Q: What surface of the target does this binder cover?

A: The target is the repressor LexA from the Bacteroidota/Chlorobiota group. The binder, a 64-residue helical minibinder, covers a short, leucine-rich helix and the neighbouring strands and loops, a largely hydrophobic patch with polar and charged edges. All structures and outcomes here are computed predictions, not measurements.

Q: Here is the target sequence: MRPPLSPRQRQLLAFIERYIQERGFPPSYEEMRTALKVSSLNGIAEMIAALERKGYIRRQPGKSRAINLQQATTAPPDPLPPSRTCETLPILGAGTAENPLVALLRPRGLISVDSEFFALTGQAWVAALVPDDTMAQEGIRQGDVAIIEQNNQPNNGALVYGFAGEQPFLRRYVESGASFELQSSRRGIAPLRNDGKTPLAIIGIVRGILRRL

And the starting binder: MSRIFRSIISFLKQFLSNFSKEKRKKIAKQVKPLLKEFIEKYPDYFSSKDIKELEEDLEELINQ

Folding the sequences together gives this model.
Amino acid sequence: MRPPLSPRQRQLLAFIERYIQERGFPPSYEEMRTALKVSSLNGIAEMIAALERKGYIRRQPGKSRAINLQQATTAPPDPLPPSRTCETLPILGAGTAENPLVALLRPRGLISVDSEFFALTGQAWVAALVPDDTMAQEGIRQGDVAIIEQNNQPNNGALVYGFAGEQPFLRRYVESGASFELQSSRRGIAPLRNDGKTPLAIIGIVRGILRRL
Amino acid sequence: MSRIFRSIISFLKQFLSNFSKEKRKKIAKQVKPLLKEFIEKYPDYFSSKDIKELEEDLEELINQ
């Protein structure tokens, strides 16, 4: 939470907000001085420094109109509440669309995750390594760990994990006529179509991503 | 009962439910040794009661 403003600091901030809303750019120091009826630019400079120190604005040096409003949501996020339980999930191994159970029964390993954070309810859950960068435009990268809720009837637009032939995928499920296709977030990567040419098996809906740097 | 056990059961039920009895028997022959291997590798996640229940559930799924 940001420190509270003095009455004059609030007055200045309100002027800056209205000016930007009306004009599309911030006011100059002289415009602020005139609006607040301050006798000198030093008075405005002190109030601007206070607004910046308290986190209400940000400035770029060397620019006369370089004030940016800062929202309280730029503060560090609150700590997560203490977890009540951790649940252990298999990290899916190699498998195929025709026999996905092998991936489950020969896992790469196990991972323990916070059940409350991921809302692990009474349905079945697994983890898997993201196999490629096809969803990189949505911030999902090869080597991330996906937390997956079992579901072979996902809703339109769901992010899903599964197998196409012998290859794992993590893509967006998009309905297409009476069928569906699995779309990449990247331009130039063709969708995987449910057209009978390559066997497809959807394991479930991706509900979370973990990344170790 | 661990989450891993519930997940194995749920995936088995979902995968087998659409196959004929003959096909389920073939799949069970492939799955049983993998399941034994899994349990032996991760024994802390399975009680003897869990293992017995899993074997019974698998036989039920095959014979439906």

How do they fit together?

A: The binder's first helix lays Ile8, Phe11, Leu12 and Phe15 against the target helix spanning Pro100 to Leu105. Its second helix adds Leu34 and Phe38 around target Leu105, and the following loop sets Tyr42 and Tyr45 on target Leu110. Binder Arg3 and Glu37 form salt bridges with target Glu87 and Arg106, respectively.

Q: How does S10T look for binding?

A: Unremarkable, with predicted binding unchanged. Ser10, in the binder's first helix, hydrogen-bonds to target Gln150. Threonine gives up that bonding and rests against target Ala124, while binder Gln14 stops packing against Gln150. The new contact may offset the losses. The starting design remains the running best.

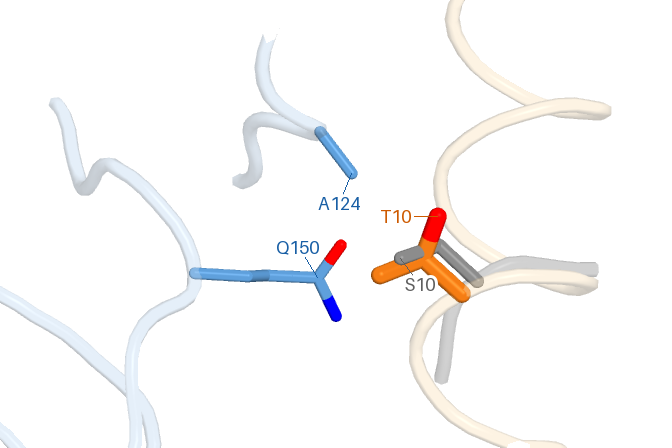
S10T beside target Ala124 and Gln150, with the old side chain gray, the new one orange and target residues blue. In every panel, a dashed line is a polar contact in that particular model; the description keeps to bonds found in a majority of the models.

Q: True or false: compared with the running best, L34F with F38V changes binding very little.

A: False; predicted binding deteriorates sharply. Both second-helix positions keep their target partners: Val102, Leu105 and Arg106 for residue 34, and Leu105 and Pro107 for residue 38. Binder Val31 even gains contact with Leu105, so the contacts alone don't explain the drop. Phenylalanine may crowd one site, or valine underfill the other, but neither replacement is isolated.

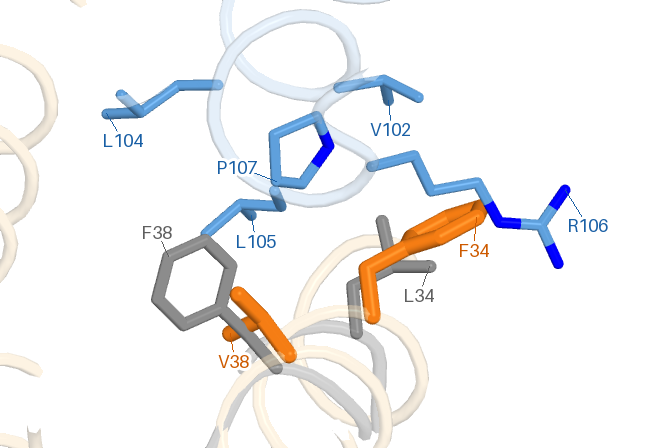
L34F and F38V with target Val102, Leu105, Arg106 and Pro107.

Q: Is the mutant with F15Y and Y42L a poorer binder than the running best?

A: Yes, it is predicted to be poorer. Tyrosine at binder position 15 keeps phenylalanine's contacts with target Pro100 and Leu101. In the binder's loop, Leu42 still touches target Leu110 but no longer reaches Pro107. Elsewhere, binder Ser10 loses its hydrogen bonding to target Gln150, and Phe11 trades target Val126 for Leu101. Either replacement could be responsible.

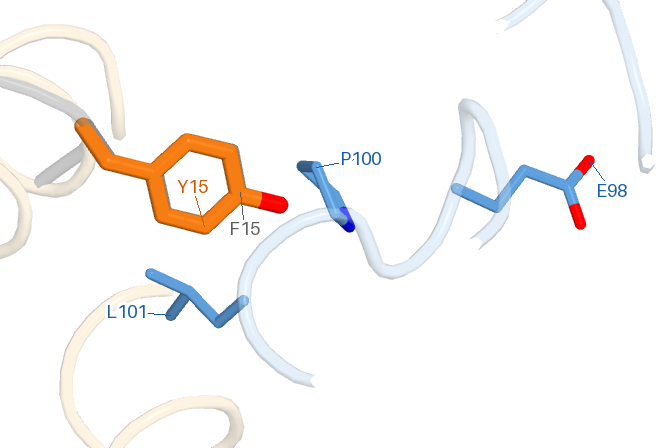
F15Y near target Glu98, Pro100 and Leu101, with the old binder laid onto the new pose.

Q: Which way does S7N with L34V shift affinity?

A: Downward; predicted affinity drops. Binder Ser7 hydrogen-bonds to the backbone of target Trp125, and the longer asparagine bonds to that of Ala124 too. Val34 keeps leucine's partners. However, the binder shifts: its Arg3 loses contacts with target Leu120 and Trp125, and its Ile8 leaves target Leu105. The contacts gained may not repay that rearrangement.

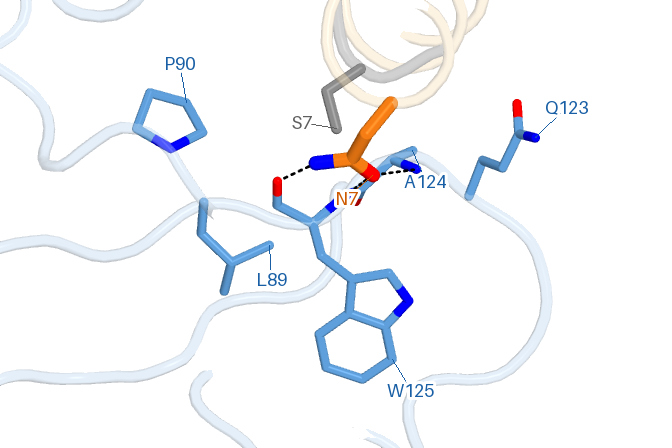
S7N with target Leu89, Pro90, Gln123, Ala124 and Trp125.

Q: How does R6N with F15L look?

A: Unremarkable; modelled binding stays about level. Binder Arg6 only grazes target Glu87 and Ala124, whereas asparagine settles against Gln123. Leucine at position 15 preserves the contacts with target Pro100 and Leu101, which suggests that a smaller hydrophobic side chain can serve there. Neither replacement is kept.

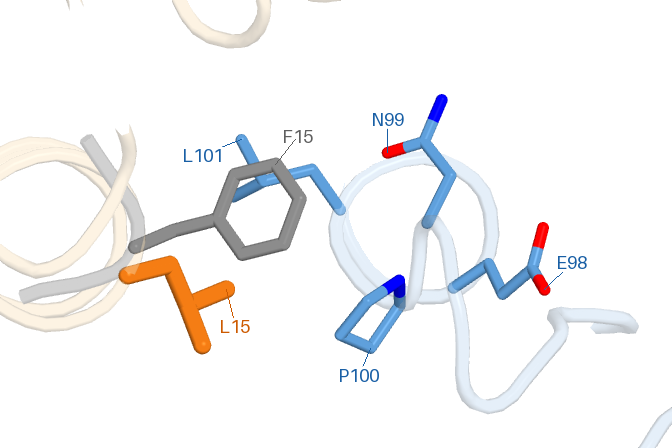
F15L beside target Glu98, Asn99, Pro100 and Leu101.

Q: True or false: I8V with Y42F changes binding very little.

A: True, according to the prediction. Shortening binder Ile8 to valine retains target Leu104 but loses Leu105. Phe42 contacts target Pro107 and Leu110 just as tyrosine does, so the ring seems more useful than the hydroxyl. The running best is unchanged.

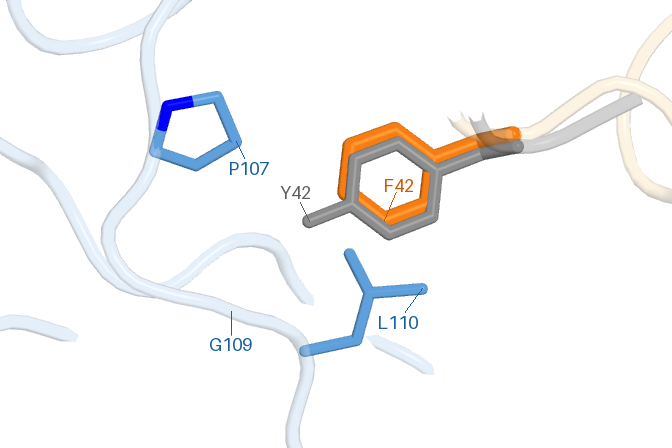
Y42F with target Pro107, Gly109 and Leu110.

Q: Is the F15W mutant a poorer binder than the running best?

A: No, it is predicted to be equivalent, and it is not carried forward. The larger ring keeps target Pro100 and Leu101 and extends to Glu98 and Asn99, while binder Leu34 loses target Val102. Covering those polar loop residues may offer little hydrophobic reward.

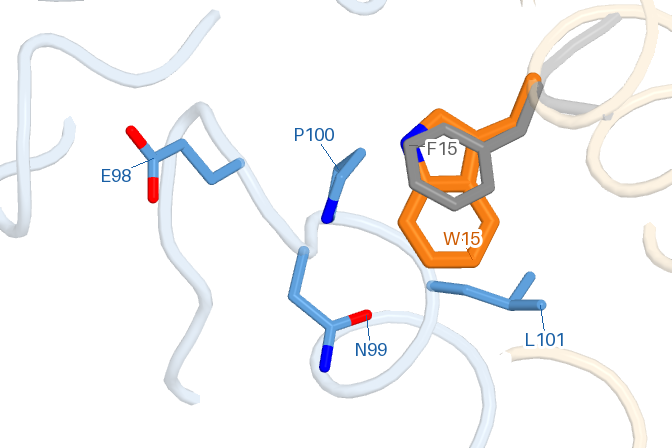
F15W near target Glu98, Asn99, Pro100 and Leu101, with the old binder laid onto the new pose.

Q: Predict the direction in which E37D with Y42D shifts affinity.

A: Downward; computed affinity drops steeply. Aspartate is shorter than glutamate, and binder residue 37 loses its salt bridge to target Arg106. Asp42 loses tyrosine's packing against target Pro107 and Leu110, and binder Tyr45 also comes away from target Thr88 and Leu110. A carboxylate probably suits this hydrophobic patch poorly, though the broken salt bridge may share the blame.

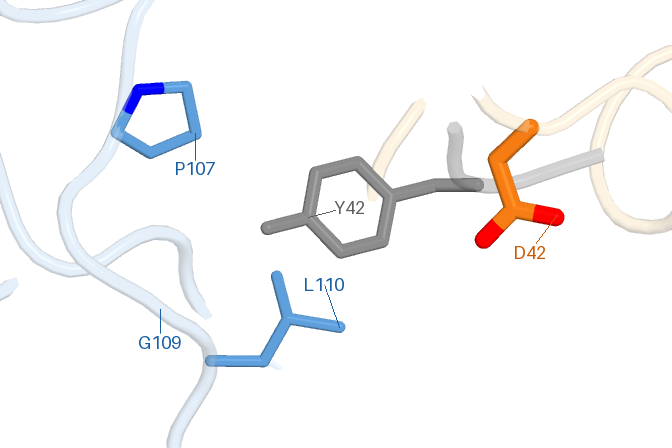
Y42D with target Pro107, Gly109 and Leu110.

Q: How does S17P look for binding?

A: Promising: predicted binding improves, and this mutant becomes the running best. Position 17, late in the binder's first helix, has no lasting target contact as either serine or proline. Nearby, binder Phe11 gains target Pro100 and Leu101, and Phe15 exchanges target Leu101 for Ile203. Binder Tyr42 loses target Pro107. Proline restricts the backbone and may reseat the helix's aromatic side chains, but that is an inference.

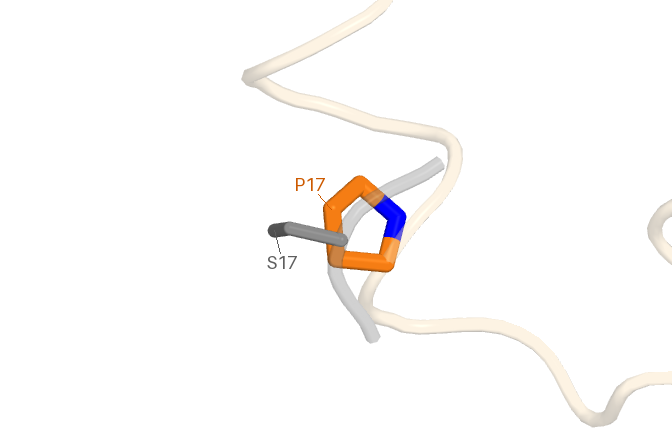
S17P, with no target residue close enough to be drawn.

Q: True or false: adding S10A and D57Q changes binding very little.

A: False; predicted binding improves, and both replacements join S17P in the running best. Alanine gives up binder Ser10's hydrogen bond to target Gln150 and only brushes that residue and Ala124. Position 57, in the binder's third helix, makes no persistent target contact before or after. The contacts don't explain the gain. Both new residues generally favor helices more than the old ones, but neither can be credited separately.

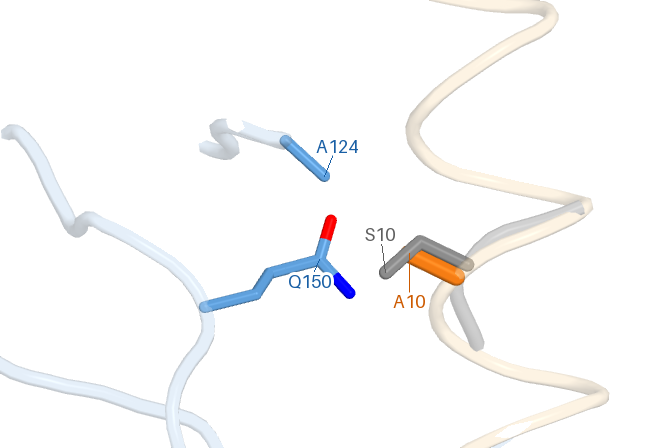
S10A beside target Ala124 and Gln150.

Q: Is the R3P mutant a poorer binder than the running best?

A: No, its modelled binding is equivalent. Binder Arg3 forms a salt bridge with target Glu87, lies against Leu89 and Trp125, and hydrogen-bonds to the backbone of Leu120 and Gln123. Proline merely touches Glu87. Binder Arg6 takes over the salt bridge, however, which may cushion the loss. Arg3 stays.

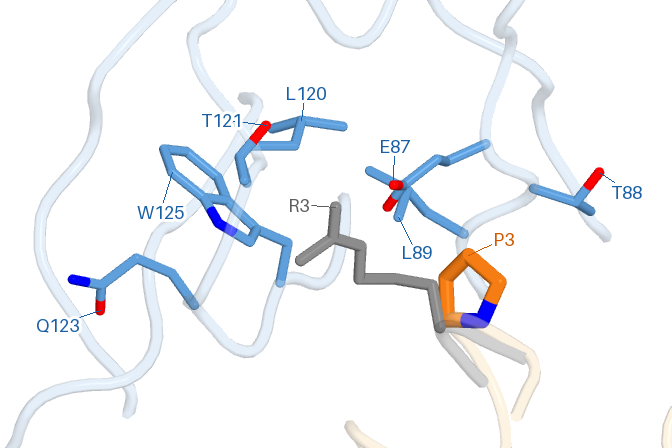
R3P with target Glu87, Leu89, Leu120, Gln123 and Trp125.

Q: Which way does F15W shift affinity on the current running best?

A: Downward; affinity is expected to drop. Binder Phe15 now sits against target Pro100 and Ile203, and tryptophan keeps only Pro100. Binder Gln14 also loses its hydrogen bonds to the backbone of target Ile202 and Ile203, and Phe11 loses target Leu92. A replacement that is neutral in the starting design seems too bulky for this arrangement.

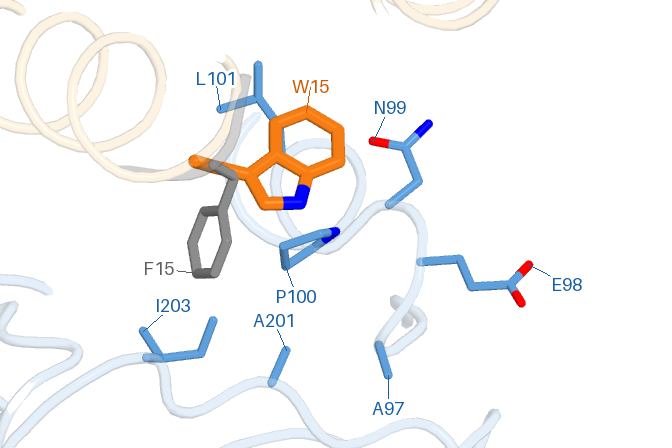
F15W with target Glu98, Asn99, Pro100, Leu101, Ala201 and Ile203.

Q: How does L35I with K49R look?

A: Unremarkable, with computed binding about the same. Binder residue 35, in the second helix, touches target Leu105 as either leucine or isoleucine. Residue 49, in the third, stays positively charged and makes no stable target contact. Both replacements are conservative, and neither is kept.

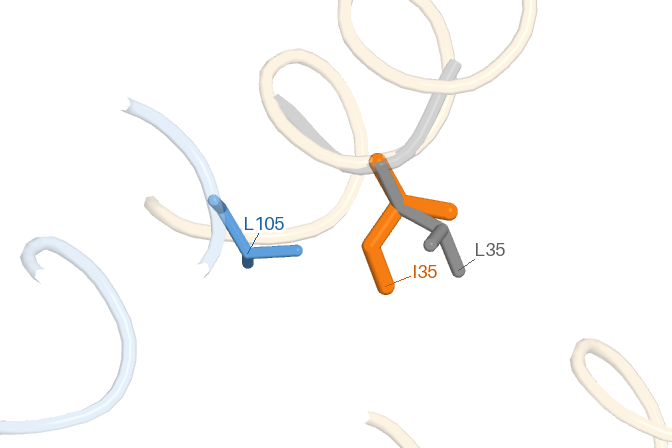
L35I beside target Leu105.

Q: True or false: F15W with Y45R changes binding very little.

A: False; predicted binding deteriorates. Binder Trp15 touches target Glu98, Asn99 and Pro100 but not Ile203, and again Gln14 loses its bonds to the target backbone and Phe11 loses target Leu92. In the binder's loop, Arg45 gains a hydrogen bond to target Thr88 but gives up Leu110. Since F15W alone is unfavorable here, the effect of Y45R is unclear.

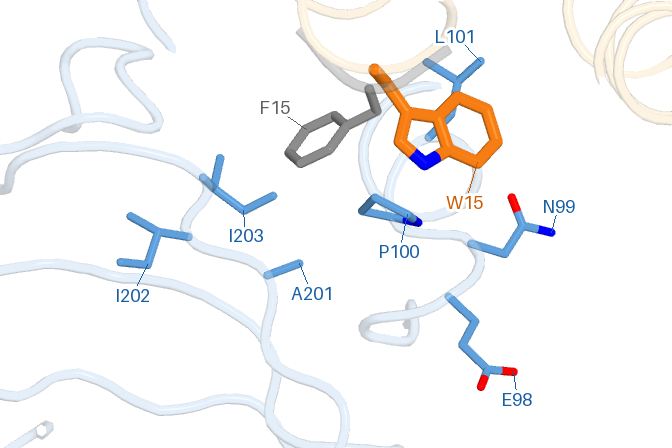
F15W with target Glu98, Asn99, Pro100, Ile202 and Ile203.

Q: Is the mutant with F11L and F15W a poorer binder than the running best?

A: Yes, poorer in the prediction. Binder Phe11 reaches from the target helix to Leu92, Val126, Gln150 and Ile203, whereas leucine retains only the helix residues Pro100, Leu101 and Leu104. Trp15 leaves target Ile203, lies along Glu98 to Leu101 and hydrogen-bonds to the Glu98 backbone. Binder Gln14 again loses its bonds to the target backbone. Leucine probably underfills the site, but its cost cannot be separated from tryptophan's.

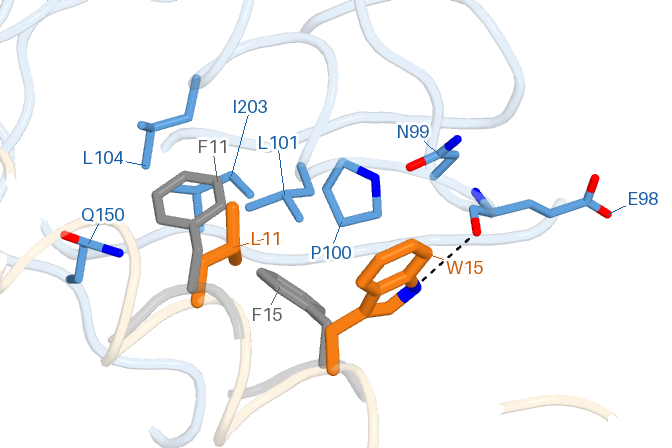
F11L and F15W with target Glu98, Pro100, Leu101, Leu104, Gln150 and Ile203.

Q: Which design is best overall?

A: The one carrying S10A, S17P and D57Q. It is predicted to bind better than the start, with a confidently modelled interface. Its sequence is: MSRIFRSIIAFLKQFLPNFSKEKRKKIAKQVKPLLKEFIEKYPDYFSSKDIKELEEQLEELINQ

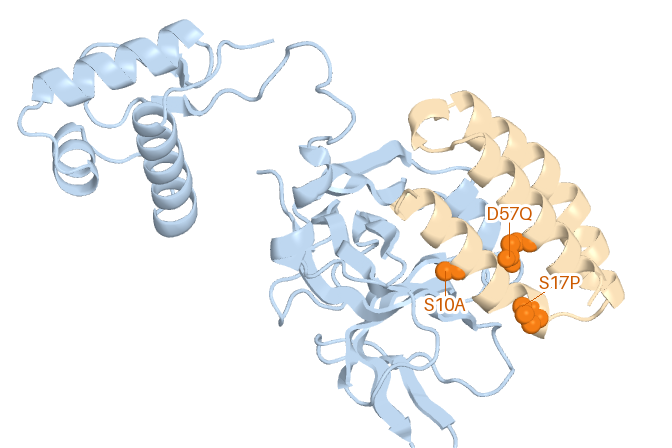
The whole final complex, with the target pale blue, the binder pale orange and the side chains of S10A, S17P and D57Q as orange spheres.

Q: So what does this target want from a binder?

A: The predictions favor a fitted hydrophobic face around the target's short helix. Binder Phe11 is central, bridging that helix and the strands, with Phe15 beside it on target Pro100 and Ile203. Binder Ile8, Leu34, Leu35 and Phe38 surround target Leu105, and aromatic rings at positions 42 and 45 cover target Leu110. At the edges, the favored design has Gln14 bonding to the target backbone and Glu37 reaching target Arg106, while Arg3 appears replaceable. It also has proline at 17 and the pairing of Ala10 with Gln57, though these make little or no direct contact.

The predictions disfavor tryptophan at 15 once phenylalanine there reaches target Ile203. From combined replacements, and so less certainly, they also argue against shrinking Phe11 or Phe38, resizing Leu34, shortening Glu37, and putting leucine or aspartate in place of the ring at 42.